# Nanobody mutations against a DUF6233 domain-containing protein

Target: MSCGPAARCPADSSTHPPSETLSHTDLPRLRTLEIWLAFNLDRVRQQIAAAEKLEAERQRGVDARPPAPDWLIERGIGEGPAVYVHVGGCHMAGKRSKGVAREQALRALTDGVEACPHCRPDTELGVLD

Starting nanobody binder, numbered sequentially along the chain: EVQLVESGGGLVQAGGSLRLSCAASGRTSSIYIMGWFRQAPGKERTFVARISWRRGRTYYADSVKGRFTISRDNAKNTVYLQMNSLKPEDTAIYYCAAEEHRGYGYDDDYWGQGTQVTVSS

In silico complex, binder last:
């Protein structure tokens, strides 16, 4: 049994060699394959360790942030009433968004402030019409 | 990326009217608020009026409410400020502003170069 460099190993019928037909020439190929697999396994393990380190660094940054608010009101440039209500964490929330209590978000929607079409706080708060 | 060009400023007698225009060009599809600010000599820039792009909701500073009207033409990406019953205290440089809403922390503000409005007594 052999594995070509561009082809999948043919092993669809059995997990056992039927007659122990390994030849003297198979041993050098198997040793070479063993070395190649060991080299690549080590490279994969190094990549996993690097990725785990990056994930740990990301998590420390996340854990150090204040908790995200549950609801946001966005005011827009200038003065005046809010222009949007968002669910907390909405990626479309603008830079002038401020965390508010649920009751403030509900009051803003009732007063005619627009619900963000992406995060749909009107649906989340049960303000359906 | 977004350019704002004001026009319509000038000299006018007290009690008169002017109409300012602000045309937006460039990447305008993400603009969701446009408005007008003004800066009198020696003073800070102050809010005048704004209009939301999606629903056309307007809001005015108390000092201009009832005299100024903001409107928009979505097809031309242009906002207007109709200024009636002008007073000497309305003398200022008027700036158009736009707020872009792309999300993911890429929201920007854009400002025009300003147009002078002078109201003589």
């Amino acid at each position: 049994m052999s594995c070509g460099p561009a082809a999948r190993c043919p092993a669809d019928s059995s997990t056992h060699p039927p007659s122990e037909t390994l030849s003297h020439t198979d041993l050098p190929r198997l040793r070479t394959l063993e070395i190649w697999l060991a080299f690549n396994l080590d490279r994969v393990r190094q990549q996993i360790a690097a990725a785990e380190k990056l994930e740990a660094e990301r998590q420390r940054g996340v854990d150090a942030r204040p908790p995200a608010p549950d609801w946001l009101i966005e005011r827009g440039i200038g003065e005046g009433p809010a222009v949007y209500v968002h669910v907390g964490g909405c990626h479309m929330a603008g830079k002038r968004s401020k965390g508010v209590a649920r009751e403030q978000a509900l009051r803003a929607l009732t007063d005619g402030v627009e619900a963000c079409p992406h995060c749909r706080p009107d649906t989340e708060l049960g303000v359906l019409d | 990326e977004v350019q704002l060009v004001e026009s319509g400023g000038g000299l006018v007698q007290a009690g008169g009217s002017l109409r300012l225009s602000c045309a937006a060009s460039g990447r305008t599809s993400s603009i969701y608020i446009m408005g007008w600010f003004r800066q009198a000599p020696g003073k800070e820039r102050t809010f005048v009026a704004r209009i939301s792009w999606r629903r056309g909701r307007t809001y005015y500073a108390d000092s201009v409410k009832g005299r100024f009207t903001i409107s928009r033409d979505n097809a031309k990406n242009t906002v207007y400020l109709q200024m009636n019953s002008l007073k000497p205290e309305d003398t200022a440089i008027y700036y158009c502003a736009a707020e872009e809403h792309r999300g993911y922390g890429y929201d920007d503000d854009y400002w025009g170069q300003g147009t002078q409005v002078t109201v003589s007594s």

All structures and binding effects here are computed, and none has been tested experimentally.

## D107Q and D109S

Does the D107Q/D109S mutant enhance predicted binding? No, it reduces it. In the binder's CDR3, D107 only grazes the target, while D109 rests on target I77 and forms salt bridges with K95 and R96. The mutant cannot be placed reliably, perhaps because serine cannot supply that charge pairing.

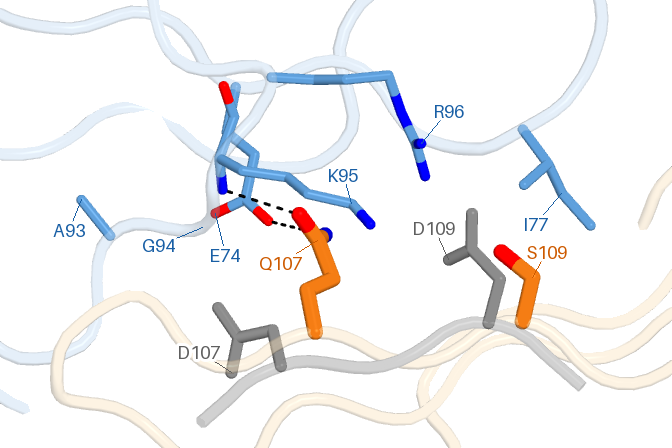
D107Q and D109S near target I77, K95 and R96, with old side chains gray, new ones orange and target residues blue. Here and below, any dashes link polar atoms that lie close in one sampled model; only those that persist from model to model count as bonds in the text.

## A97M and H101Q

What verdict would you give A97M with H101Q? Unfavourable; predicted binding goes down. In CDR3, A97 brushes target I77, while H101 lies against target Y84 and M92 and hydrogen-bonds to the M92 backbone. The mutant's position is too uncertain to tell whether methionine's bulk or the missing ring matters.

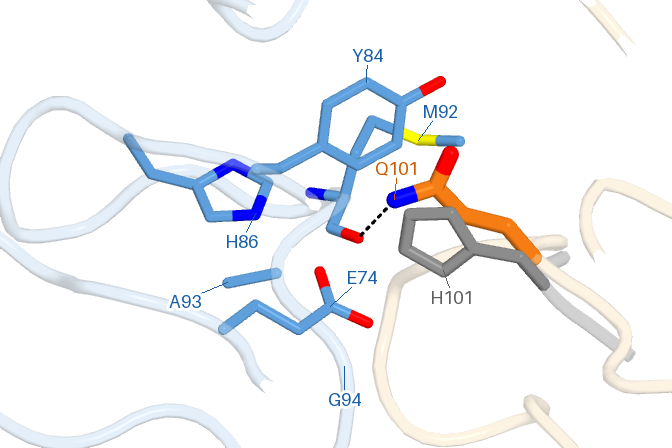
H101Q near target Y84 and M92.

## E99L and D109A

Would E99L with D109A make the binder better? Probably not; it looks far worse in the model. CDR3's E99 hydrogen-bonds to the target's I77 backbone and pairs with R96, though it sits near the similarly charged E74. No dependable pose emerges, plausibly because both acidic partners of target R96 are gone.

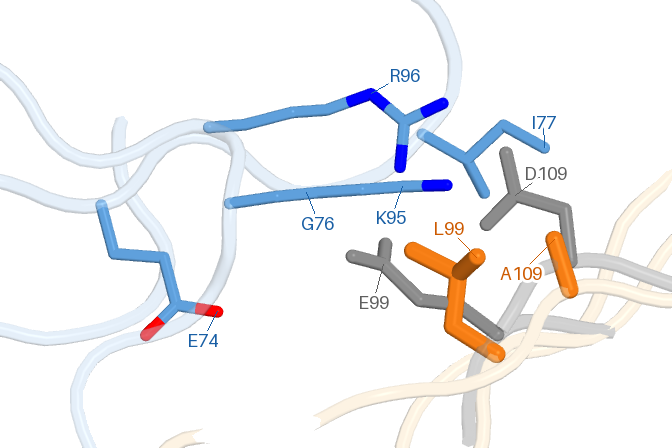
E99L and D109A laid onto the earlier pose, near target E74, I77 and R96.

## I33F and D107N

What is the expected affinity change for I33F with D107N? A decrease. In CDR1, I33 touches target G76 and V83, whereas F33 touches V83 and Y84. The binder shifts, and its Y32 loses a hydrogen bond to target E74 while gaining one to H118. Position 107 remains marginal, so the bulky ring may be responsible.

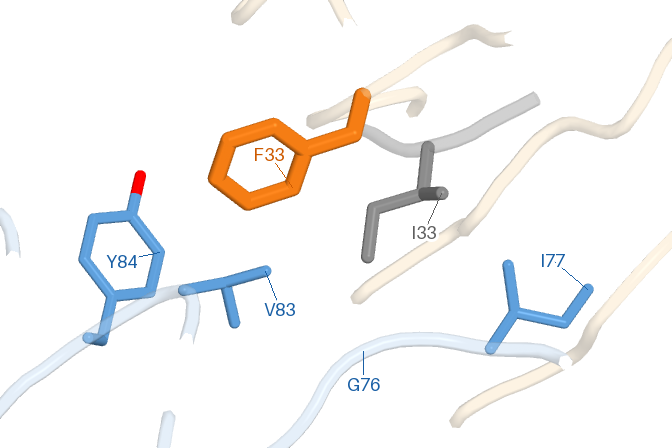
I33F near target G76, V83 and Y84.

## Y59E and D109N

True or false: Y59E with D109N strengthens predicted binding. False; it gets much weaker. CDR2's Y59 covers target E79, G80 and P81. Glutamate replaces that ring with a charge that might repel E79, while N109 cannot form salt bridges. The mutant has no trustworthy placement to test either explanation.

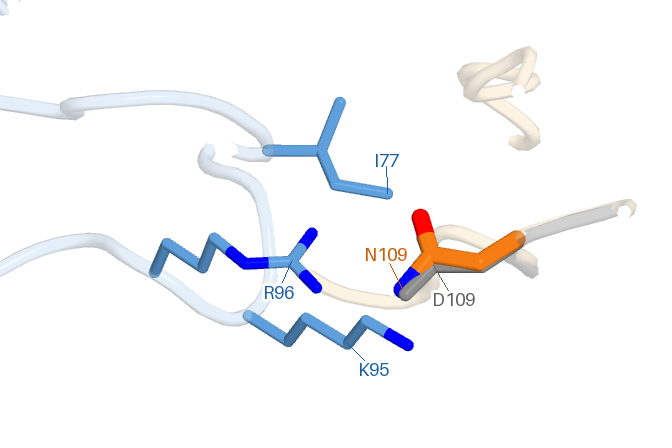
D109N laid onto the earlier pose, near target I77, K95 and R96.

## Y104R and D109N

Is Y104R with D109N predicted to hold the target more firmly than the best design so far? No, much less firmly. CDR3's Y104 leans on target H91, and their backbones hydrogen-bond. The mutant's pose is unresolved, as with every D109 replacement so far, which casts suspicion on the lost acid without clearing Y104R.

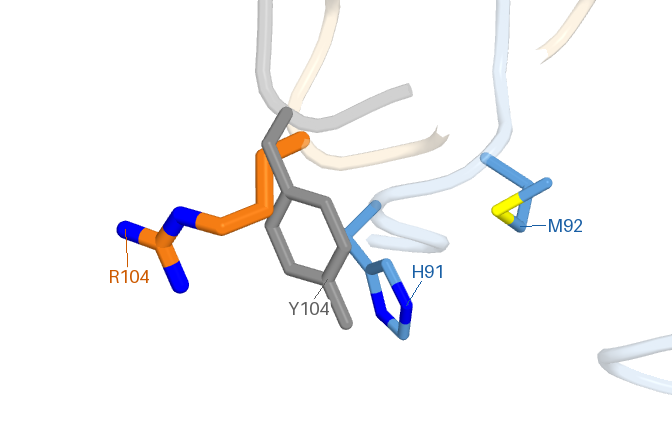
Y104R near target H91 and M92.

## Y32N and E99R

Does the Y32N/E99R mutant enhance predicted binding? Yes, and it becomes the best design so far, so both mutations carry forward. CDR1's Y32 contacted target E74 and Y84, whereas N32 just skims Y84. R99 forms a salt bridge with target E74 and hydrogen-bonds to the R75 and G76 backbone as the binder shifts.

Turning repulsion from E74 into attraction may outweigh the new like-charge pairing with target R96, although neither mutation is tested alone.

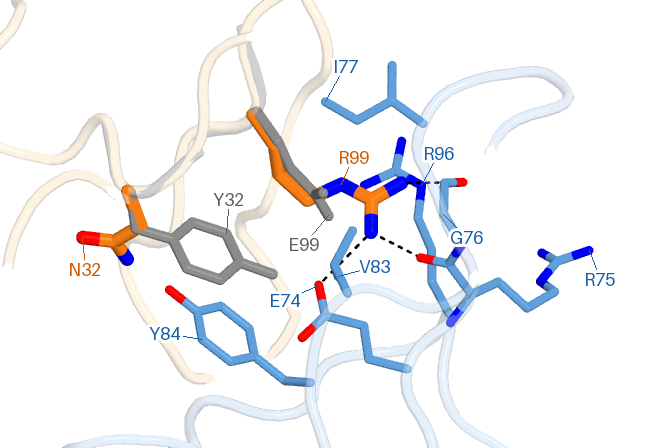
E99R and Y32N near target E74, R75, G76, Y84 and R96, with the old binder laid onto the new pose.

## I33Y and Y104L

What verdict would you give I33Y with Y104L? Unfavourable; predicted binding goes down. Binder Y33 trades contact with target Y84 for packing and a backbone hydrogen bond at I77. L104 keeps the backbone bond to target H91 but no longer packs against it. That loss, or a poorly fitting ring at 33, could explain the decline.

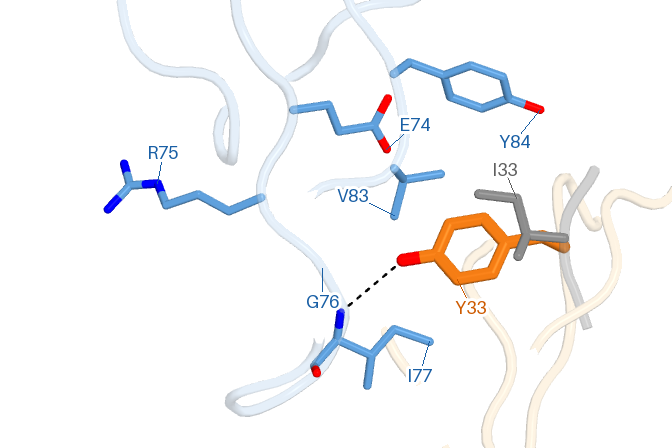
I33Y near target I77, V83 and Y84.

## R99L and D108N

Would R99L with D108N make the binder better? Probably not; the prediction is far worse. L99 still touches target I77 but loses the E74 salt bridge and the bonds to the R75 and G76 backbone. CDR3's D108 gives up only a faint contact with target R96, making arginine's polar contacts the likelier loss.

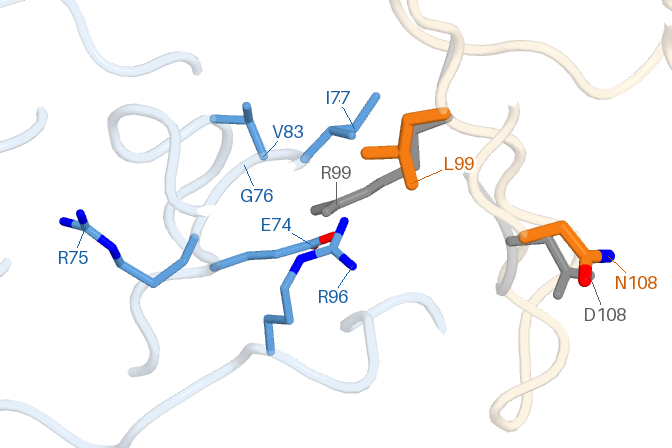
R99L and D108N near target E74, R75, G76, I77 and R96.

## Y59I and D108G

What is the expected affinity change for Y59I with D108G? A decrease. Binder Y59 now spans target P81 and G112, while the shorter isoleucine reaches only P81. Position 108 stays at the fringe of target R96. Reduced coverage may be the cost, though glycine could also loosen CDR3.

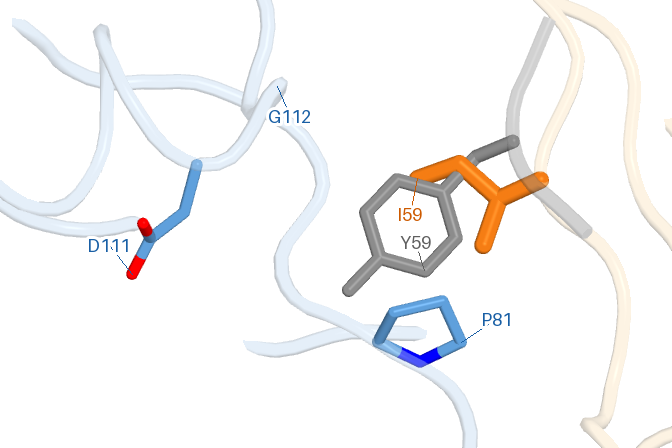
Y59I near target P81, D111 and G112.

## S52T and R55G

True or false: S52T with R55G strengthens predicted binding. False; it gets weaker. In CDR2, T52 keeps serine's hydrogen bond to target E114 and adds packing. G55 loses arginine's salt bridge with target D122, which may cost more than is gained by relieving repulsion from target R120.

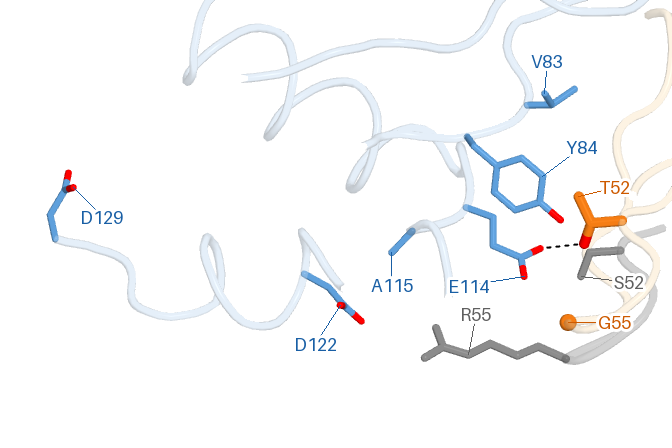
R55G and S52T near target E114, A115 and D122.

## H101N and D107S

Is H101N with D107S predicted to hold the target more firmly than the best design so far? Yes, more firmly, and both mutations carry forward. Binder N101 gives up histidine's contacts with target E74 and Y84, but keeps touching M92 and hydrogen-bonds to its backbone.

Binder S107 replaces a salt bridge to target R96 with a hydrogen bond, keeps its backbone bond there, and removes a negative charge near E74. Compact, neutral polar groups may suit this mixed-charge patch, but the credit cannot be divided.

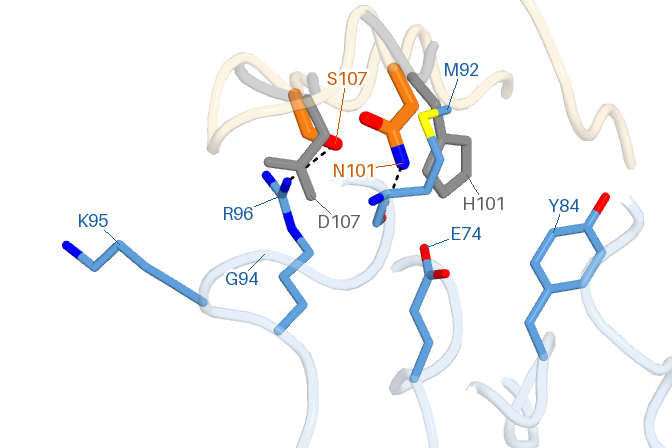
H101N and D107S near target E74, Y84, M92 and R96.

## N101Y and S107P

Does the N101Y/S107P mutant enhance predicted binding? No, it reduces it sharply. Binder Y101 reaches target E74 and Y84 but drops the hydrogen bond to the M92 backbone. P107 retains only the backbone bond to target R96. The lost bonds, or proline's rigidity, may outweigh the extra packing.

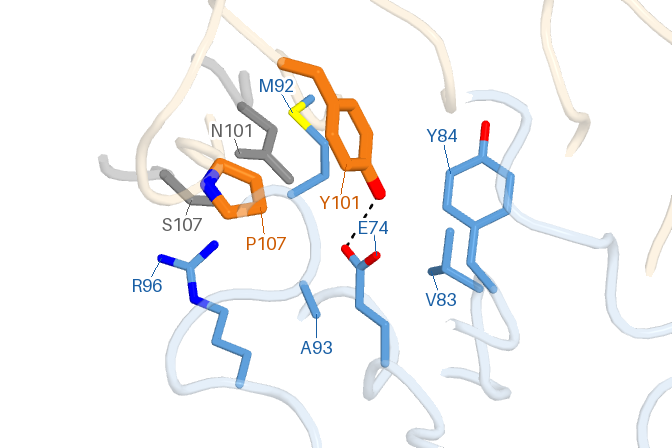
N101Y and S107P near target E74, Y84, M92 and R96.

## R99Q and S107F

What verdict would you give R99Q with S107F? Very unfavourable; predicted binding drops steeply. Binder Q99 hydrogen-bonds to the target's I77 backbone but loses arginine's links to E74, R75 and G76. F107 rests on target K95 and abandons both bonds to R96. Either loss could contribute.

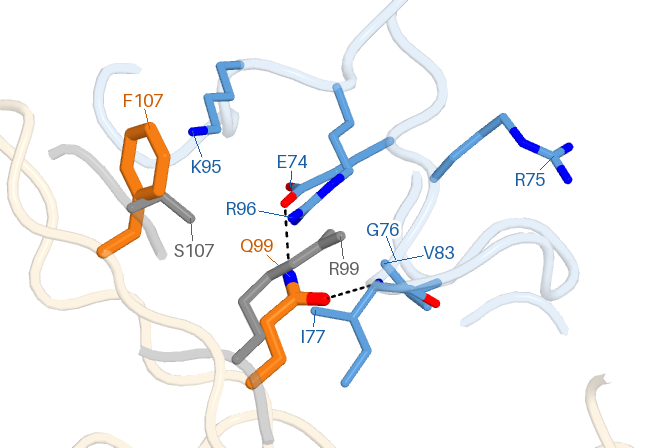
R99Q and S107F near target E74, I77, K95 and R96.

## S107K and D109V

Would S107K with D109V make the binder better? Probably not; it looks far worse in the model. Binder S107 and D109 both engage target R96. Lysine brings a like charge and valine removes the salt bridge, which may be why no reliable pose is found.

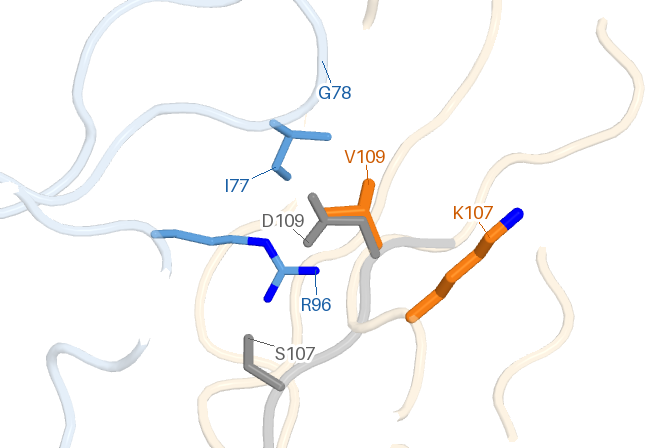
S107K and D109V laid onto the earlier pose, near target I77, G78 and R96.

## What this target wants from a binder

The best design overall carries Y32N, E99R, H101N and D107S. It is predicted to bind far better than the start, with moderate confidence in its interface.

Its sequence: EVQLVESGGGLVQAGGSLRLSCAASGRTSSINIMGWFRQAPGKERTFVARISWRRGRTYYADSVKGRFTISRDNAKNTVYLQMNSLKPEDTAIYYCAARENRGYGYSDDYWGQGTQVTVSS

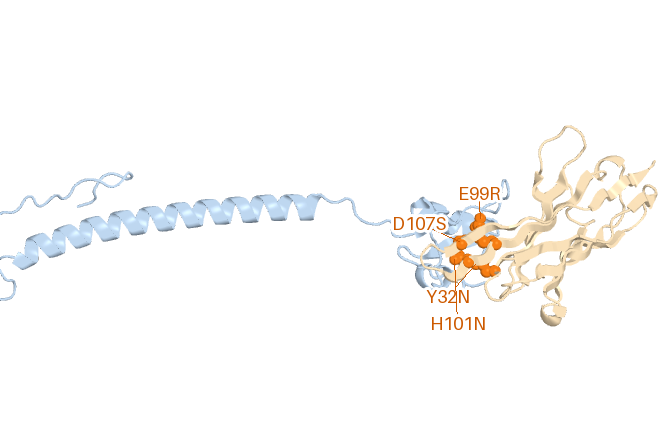
The whole final complex, with the target pale blue, the binder pale orange and side chains that differ from the start as orange spheres.

Because the mutations come in pairs, preferences at single positions are inferences. In CDR3, the predictions favor arginine at 99 to reach target E74 and the nearby backbone, asparagine at 101 for the M92 backbone, and serine at 107 with aspartate at 109 for R96. In CDR1, the smaller N32 accompanies R99.

They also favor keeping a nonpolar surface, with binder I33, F37 and W111 around target I77, F47 and Y59 against P81, and Y104 against H91. In CDR2, S52 supplies a hydrogen bond to target E114, and R55 supplies one to the A115 backbone.

The predictions argue against removing the acid at binder position 109, placing leucine or glutamine at 99, adding aromatic bulk at 33, 101 or 107, putting proline or lysine at 107, or giving up R55, Y59 or Y104.